Student: The target is DNA gyrase subunit A from Brevibacterium: MKTPGKKQPTASDAQQEETNLIGRIALLEALCTGLDRRREVLEVLEAAEDPDIALERLQDKLDLEPEGARAVLDMQLLRLTTTERDKTAAELAEAHVRLRKVRQESME

The starting minibinder is: MSEEEERERRIREGAERAARRAYELMDEDGDESAGRFLKIFLRAVTPYVDTVDEAALFYKVFKEAFRRLRR

Predicted starting complex, target first:
Amino acid sequence: MKTPGKKQPTASDAQQEETNLIGRIALLEALCTGLDRRREVLEVLEAAEDPDIALERLQDKLDLEPEGARAVLDMQLLRLTTTERDKTAAELAEAHVRLRKVRQESME
Amino acid sequence: MSEEEERERRIREGAERAARRAYELMDEDGDESAGRFLKIFLRAVTPYVDTVDEAALFYKVFKEAFRRLRR
């Protein structure tokens, strides 16, 4: 007797989507933190002699993981506008909504 | 009223209620940190929105309402 076709996503597919969303959320949280504390970010940059020192100090000052601190230092300055700051926070909220849905679908 | 207008109204009302709650929590502690403000927003927004545009509306109203309470 043949088993039915394997049309359902694997556990690996669901775990990958959740992992991607968790990473995206961490990155967006770091960006929101950097945008809010932008004066401190600039102070770190002005005081540091090179980018590696700036990266280390930013991680410590804003309590960021290395990837998040890198994202803050690499972001385009246009993100500082009011509309773009709000969009970043909205994207973070939407990512949380989507993560909730992915987790609920995995439990079914 | 259309279903879209009703959903927008719920979003605005939810955001205003969340802002009053955020003000109470942060004023009690004297805490103005952006991290706490963001965490309260994220906890409050999830039941009301599905899209980035809806989340942006919620956040805009949330910020405006909070600012009015702090003046």

Tutor: Every structure and every effect of a swap discussed here comes from computational prediction, with nothing measured.

Student: With the starting binder as the parent, what do p.Val45Leu and p.Tyr59Phe do?

Tutor: Predicted affinity falls sharply. In the parent, Val45 on helix 2 grazes target Ala93, while Tyr59 on helix 3 rests against target Asp86 and Ala89. The variant cannot be placed reliably, so either the added bulk or the missing hydroxyl could be responsible.

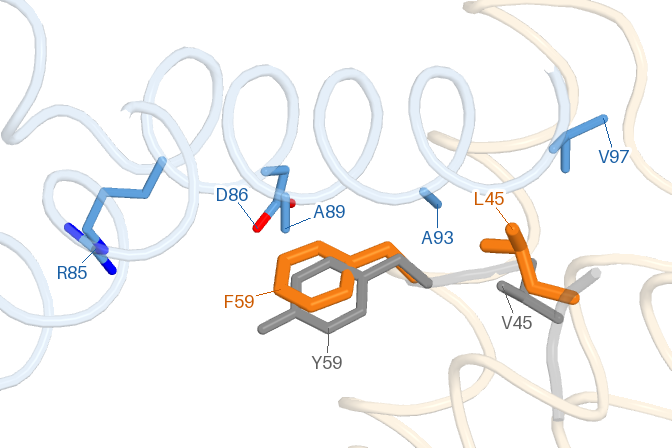
Swaps p.Val45Leu and p.Tyr59Phe on the parent's pose, with old side chains gray, new ones orange, and target residues including Asp86, Ala89 and Ala93 blue. Each close-up shows one of several predicted models, with close polar atoms joined by dashes; the text follows the consensus of the predictions, so the two can differ.

Student: What about p.Phe41Gln, p.Val52Glu, p.Ala55Glu and p.Tyr59Gln?

Tutor: This is a much poorer predicted binder, with no dependable binding geometry. The parent's Phe41 covers target Ala89 and Ala93, its Val52 meets Glu94, and its Ala55 meets Ala90. Polar replacements probably suit those alanines badly, and the new acids may repel the target's own.

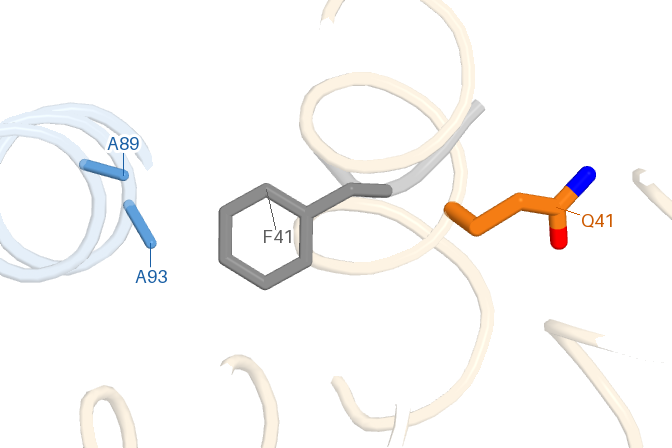
Swap p.Phe41Gln on the parent's pose, beside target Ala89 and Ala93.

Student: And p.Asp50Glu, p.Ala55Glu, p.Tyr59His and p.Lys63Leu?

Tutor: The modelled interaction gets far weaker. The parent has salt bridges from its loop residue Asp50 to target Lys101 and from its Lys63 to target Asp86. Leucine cannot form such a bridge, but the variant's placement is uncertain and any of these swaps could contribute.

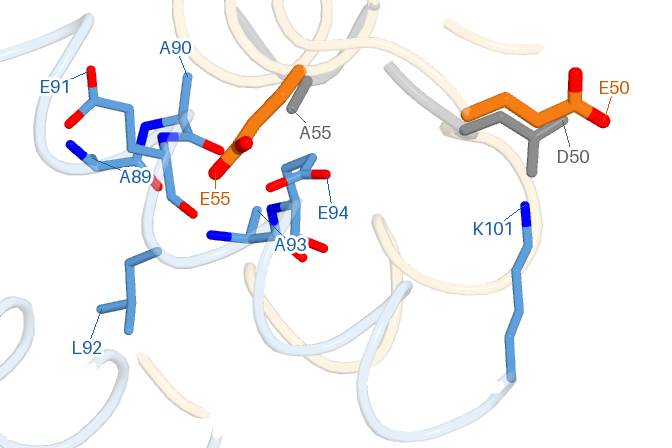
Swaps p.Asp50Glu and p.Ala55Glu on the parent's pose, with target Ala90, Glu94 and Lys101.

Student: How does a variant with p.Ala34Asn, p.Val49Phe and p.Ala56Leu fare?

Tutor: Predicted affinity falls. Binder Phe49 and Leu56 make fuller contact than their predecessors, the former with target Val97 and the latter with target Asp86 and Ala90. However, binder Asn34 only brushes target Asp36, where alanine sat snugly, and binder Phe41 and Thr46 lose their packing against Ala89 and Val97, respectively. The local gains may cost the fit along helix 2.

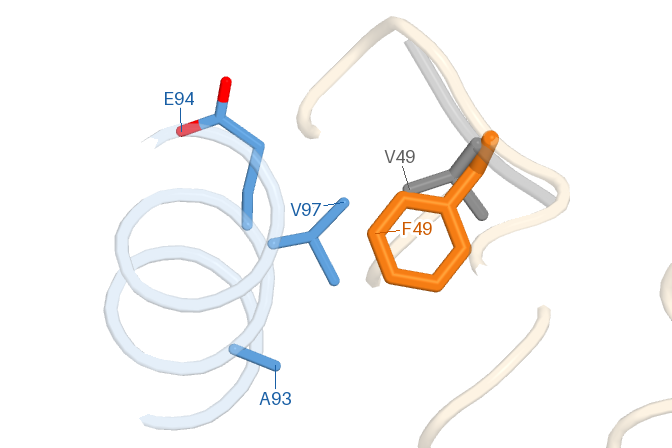
Swap p.Val49Phe, with the parent laid onto the variant's pose, near target Ala93, Glu94 and Val97.

Student: What happens with p.Ala34Glu, p.Ala56Glu, p.Tyr59Lys and p.Lys63Pro?

Tutor: Predicted affinity drops steeply, and no trustworthy complex emerges. The new glutamates would lie near target Asp36 and Asp86, inviting repulsion. Proline also removes the charge that pairs with Asp86 and may distort binder helix 3.

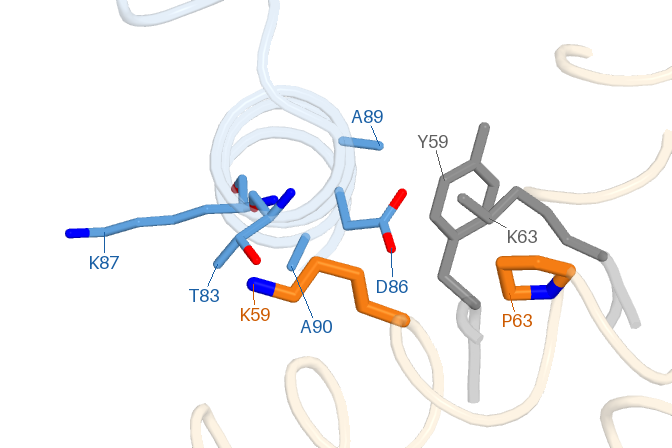
Swaps p.Tyr59Lys and p.Lys63Pro on the parent's pose, near target Thr83, Asp86 and Ala89.

Student: And p.Leu38Phe with p.Ala55Asp?

Tutor: That gives a far poorer predicted binder. The parent's Leu38 lies against target Cys32, and its Ala55 against Ala90. A rigid ring might crowd the first spot and a charge might be buried at the second, though there is no reliable pose to confirm either.

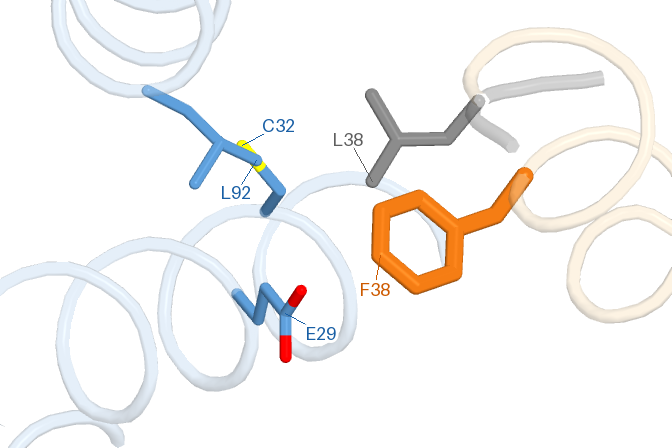
Swap p.Leu38Phe on the parent's pose, with target Glu29, Cys32 and Leu92.

Student: What do p.Val52Gln, p.Ala56Leu and p.Glu64Arg do?

Tutor: The modelled interaction gets much stronger, and this variant becomes the parent. Where binder Val52 met only target Glu94, Gln52 also reaches Ala90 and Glu91. Binder Ala56 hardly reached target Ala90, whereas Leu56 covers Asp86, Lys87 and Ala90. Binder Thr46 gains a hydrogen bond to target Arg100, while Arg64 has no lasting contact. Longer side chains plausibly fill space along helix 3, but none earns sole credit, and Leu56 also appears in an earlier, poorer variant.

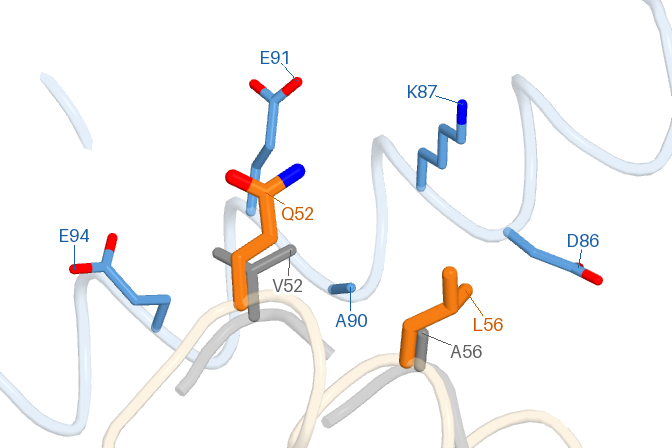
Swaps p.Val52Gln and p.Ala56Leu with target Asp86, Lys87, Ala90, Glu91 and Glu94.

Student: On that parent, what about p.Val49Tyr, p.Gln52Lys, p.Ala55Trp and p.Lys63Arg?

Tutor: Predicted affinity falls a long way, leaving the new contacts uncertain. Binder Ala55 sits directly against target Ala90, so tryptophan could wedge the helices apart. Replacing binder Gln52 may also disturb the packing beside it.

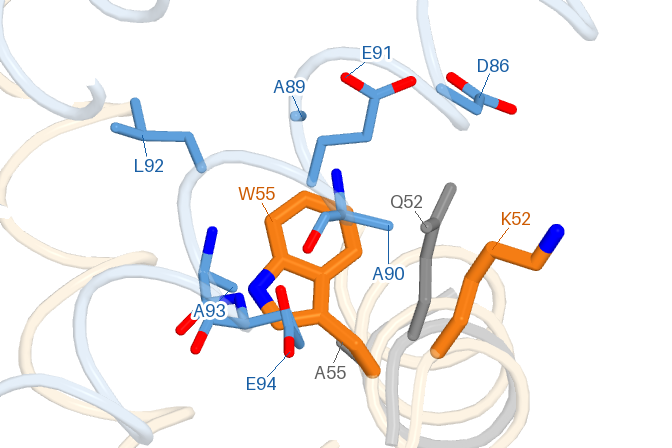
Swaps p.Gln52Lys and p.Ala55Trp on the parent's pose, near target Ala90, Glu91 and Glu94.

Student: And p.Phe41Gln, p.Val49Ile, p.Gln52Arg and p.Leu56Phe?

Tutor: The variant is a much poorer predicted binder and has no settled position on the target. It gives up the Phe41 ring over target Ala89 and Ala93, and puts bulkier groups at binder positions 52 and 56, around target Ala90. Lost nonpolar contact and crowding are both plausible.

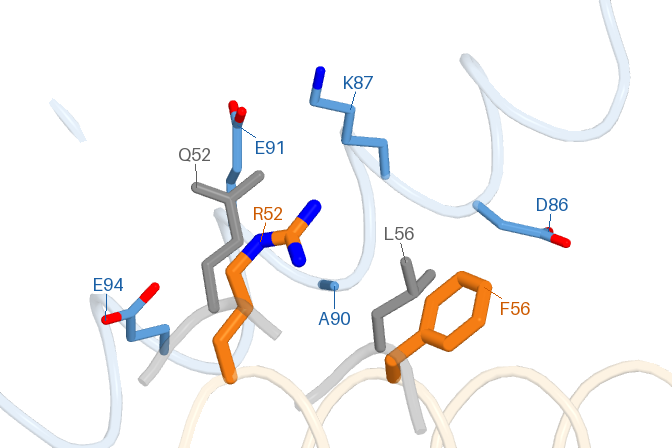
Swaps p.Gln52Arg and p.Leu56Phe with target Asp86, Lys87, Ala90 and Glu94.

Student: How about p.Thr46Asp with p.Leu56Ala?

Tutor: The modelled interaction weakens greatly. The parent's Thr46 touches target His96 and Val97 and hydrogen-bonds to Arg100. Aspartate might seem a natural partner for arginine, but it lacks threonine's methyl group for packing, while alanine at binder position 56 surrenders leucine's reach. With no credible pose, both explanations remain guesses.

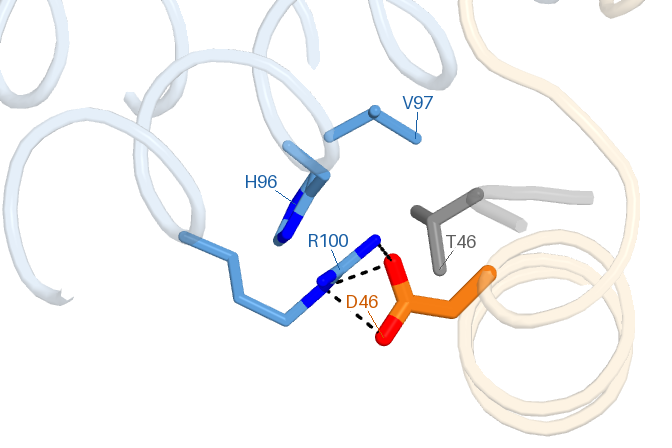
Swap p.Thr46Asp with target His96, Val97 and Arg100.

Student: What comes of p.Ala34Asn, p.Pro47Glu, p.Gln52Arg and p.Ala55Ile?

Tutor: A large fall in predicted affinity, with the docking unresolved. The parent's Pro47 only skims target Arg100, though it may shape the end of helix 2. Its Ala34 and Ala55 nestle against target Asp36 and Ala90, where larger side chains may not fit.

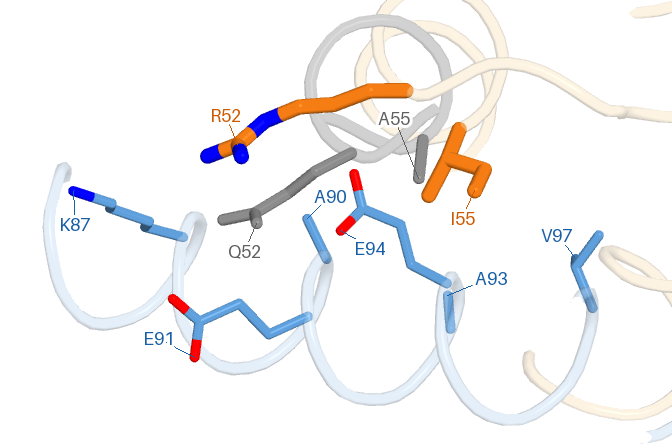
Swaps p.Gln52Arg and p.Ala55Ile with target Ala90, Glu91, Ala93 and Glu94.

Student: And p.Leu38Phe, p.Asp50Ala, p.Gln52Asn and p.Ala55Val?

Tutor: This predicted binder is far poorer, and its contacts cannot be assigned. Binder Ala50 cannot keep the salt bridge to target Lys101, and Asn52 has less reach than glutamine toward target Glu91 and Glu94. Even valine may be too large at binder position 55, although that swap is not isolated.

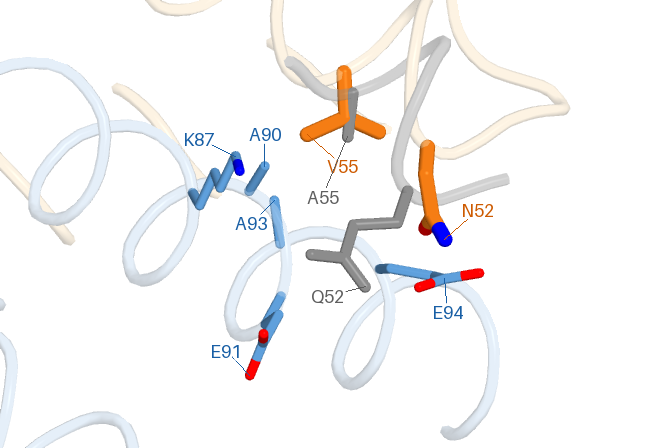
Swaps p.Gln52Asn and p.Ala55Val with target Ala90, Glu91 and Glu94.

Student: What about p.Leu38Arg and p.Thr46Val?

Tutor: Predicted affinity rises, and both swaps pass into the new parent. Binder Leu38 touched target Cys32 and Leu92. Arg38 keeps the Cys32 contact, forms salt bridges with target Glu29 and Asp36, and hydrogen-bonds to Thr33. Its hydrocarbon stem and charged tip seem well matched to this acidic patch. Binder Val46 cannot keep threonine's hydrogen bond but rests against target Val97 and Arg100, while binder Gln52 slips off Ala90. Arginine is the likelier contributor, though the swaps come together.

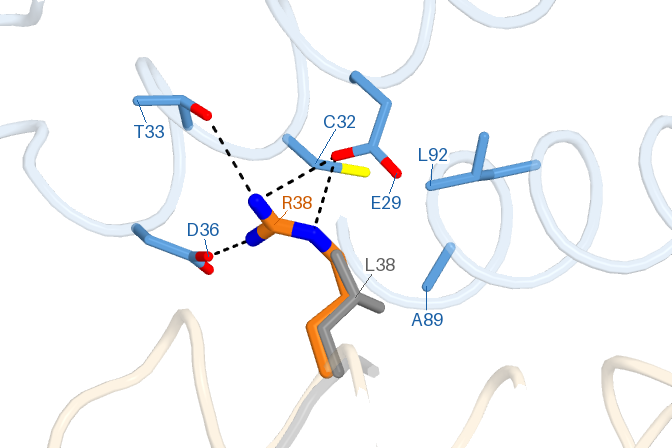
Swap p.Leu38Arg with target Glu29, Cys32, Thr33 and Asp36.

Student: What do p.Glu16Arg and p.Lys60Arg do?

Tutor: Predicted affinity is essentially unchanged, so the parent stays. Binder Arg60 forms a salt bridge with target Asp86, which lysine scarcely reached, and binder position 16 on helix 1 has no steady contact either way. An extra salt bridge does not guarantee a gain.

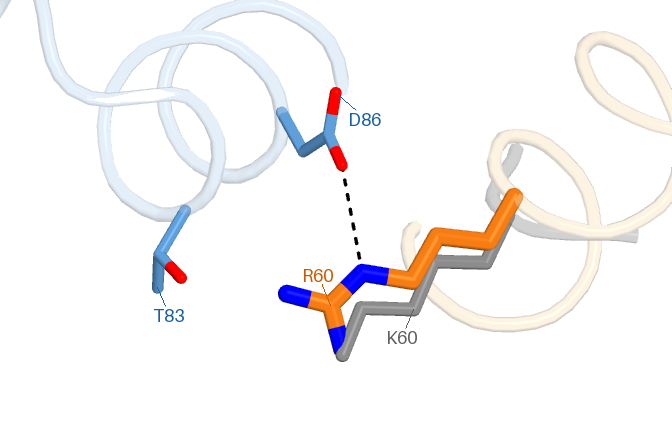
Swap p.Lys60Arg with target Thr83 and Asp86.

Student: And p.Leu42Met with p.Pro47Ser?

Tutor: The modelled interaction becomes much weaker. Binder Leu42 sits against target Leu92, Ala93 and His96; methionine trades His96 for Ala89. Binder Ser47, like proline, merely grazes target Arg100. Elsewhere, binder Phe41 loses target Ala89 and binder Leu56 loses Lys87, although Val46 and Gln52 gain contacts. These mixed shifts do not explain so large a fall, which might reflect the loss of leucine's shape or proline's rigidity.

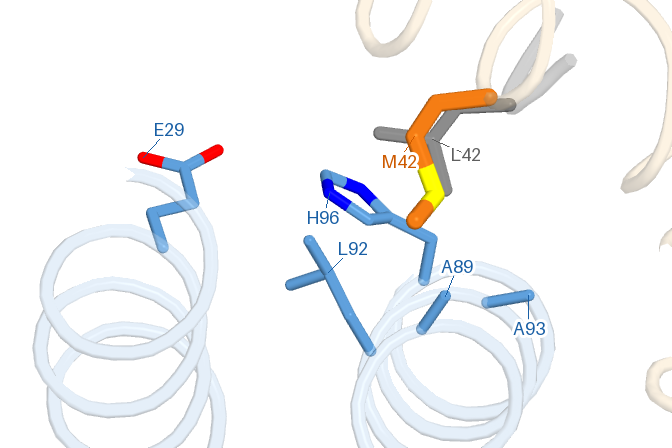
Swap p.Leu42Met with target Ala89, Leu92, Ala93 and His96.

Student: How do p.Gln52Leu, p.Ala55Arg and p.Leu56Pro fare?

Tutor: They make a far poorer predicted binder, lacking a convincing pose. All three alter the face of helix 3 that meets the target between Asp86 and Glu94. Proline probably disrupts that helix, and arginine needs much more room than alanine.

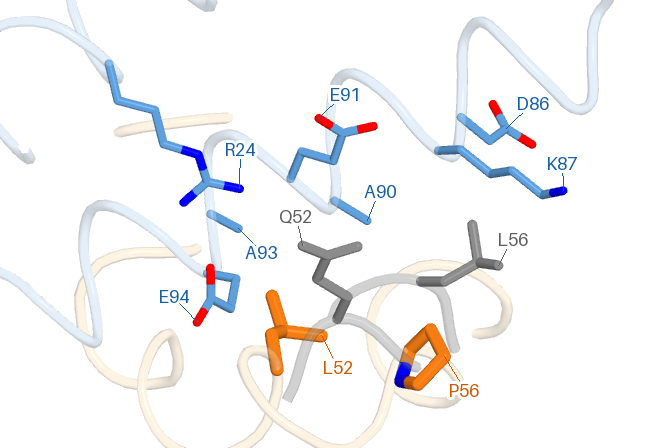
Swaps p.Gln52Leu and p.Leu56Pro on the parent's pose, near target Asp86, Lys87, Ala90 and Glu94.

Student: What about p.Arg38Ile and p.Leu56Met?

Tutor: Predicted affinity falls heavily. Binder Ile38 only brushes target Asp36 and Ala89, losing arginine's salt bridges, hydrogen bond and Cys32 contact. Binder Met56 keeps target Asp86 and Lys87 but loses Ala90. This fits an important role for Arg38, though methionine may share the blame.

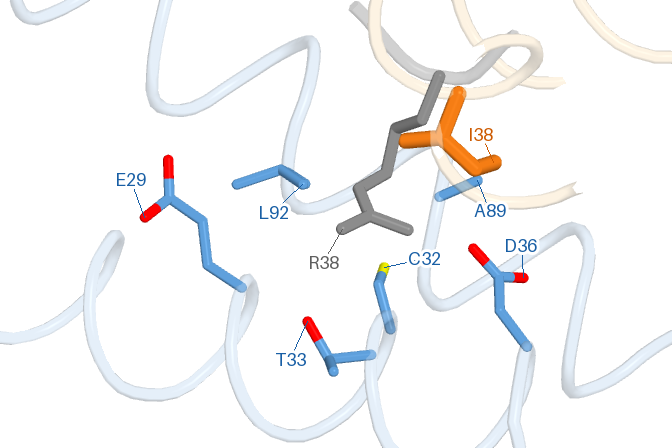
Swap p.Arg38Ile with target Glu29, Cys32, Thr33 and Asp36.

Student: And p.Arg7Lys, p.Leu25Ile, p.Asp29Glu and p.Lys60Arg?

Tutor: This variant is a better predicted binder and becomes the parent. Binder positions 7, 25 and 29 lie on helix 1, with no stable target contact before or after. Binder Arg60 again turns a glancing touch into a salt bridge with target Asp86. Since that bridge brings no net gain alongside p.Glu16Arg, the contacts alone do not explain this result.

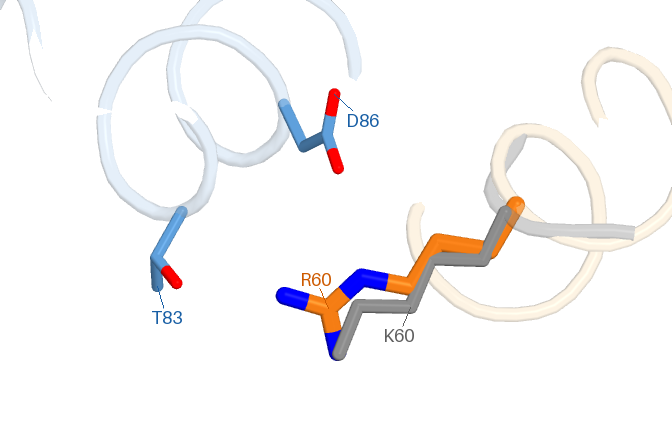
Swap p.Lys60Arg beside target Thr83 and Asp86.

Student: Which design is best overall?

Tutor: That latest parent, a much better predicted binder than the start, with a confidently modelled interface. It carries p.Arg7Lys, p.Leu25Ile, p.Asp29Glu, p.Leu38Arg, p.Thr46Val, p.Val52Gln, p.Ala56Leu, p.Lys60Arg and p.Glu64Arg.

Its sequence is: MSEEEEKERRIREGAERAARRAYEIMDEEGDESAGRFRKIFLRAVVPYVDTQDEALLFYRVFKRAFRRLRR

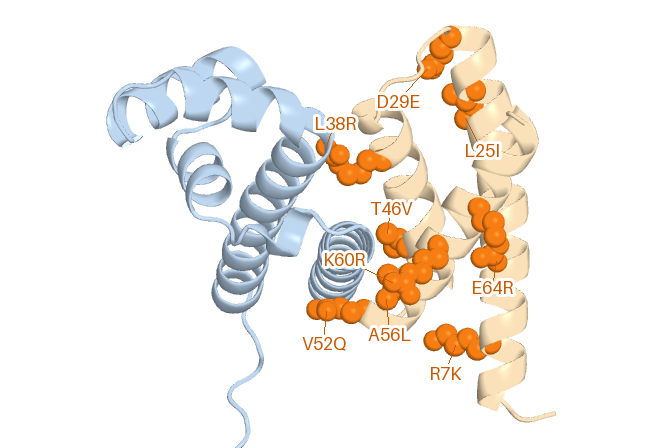
The whole final complex, with the target pale blue, the binder pale orange, and side chains that differ from the start as orange spheres.

Student: So what does this target want from a binder?

Tutor: The predictions favor a close-fitting nonpolar center bordered by complementary charges. On binder helix 2, Phe41, Leu42 and Val46 supply hydrophobic cover for the target stretch from Ala89 to Arg100. On helix 3, they favor a small Ala55 against target Ala90, flanked by a long, neutral Gln52 and an aliphatic Leu56, with aromatic Tyr59 over target Asp86 and Ala89.

Around that center, the favored design pairs binder Arg38 with target Glu29 and Asp36, binder Arg60 and Lys63 with target Asp86, and binder Asp50 with target Lys101. Binder Ala34 stays small beside target Asp36.

The predictions disfavor variants with bulk or charge at binder position 55, glutamine at 41, new acids facing the target, proline in helix 3, or lost salt bridges. Even the mild-looking pairing of Met42 and Ser47 fares badly. Because every variant combines swaps, each of these preferences remains an inference.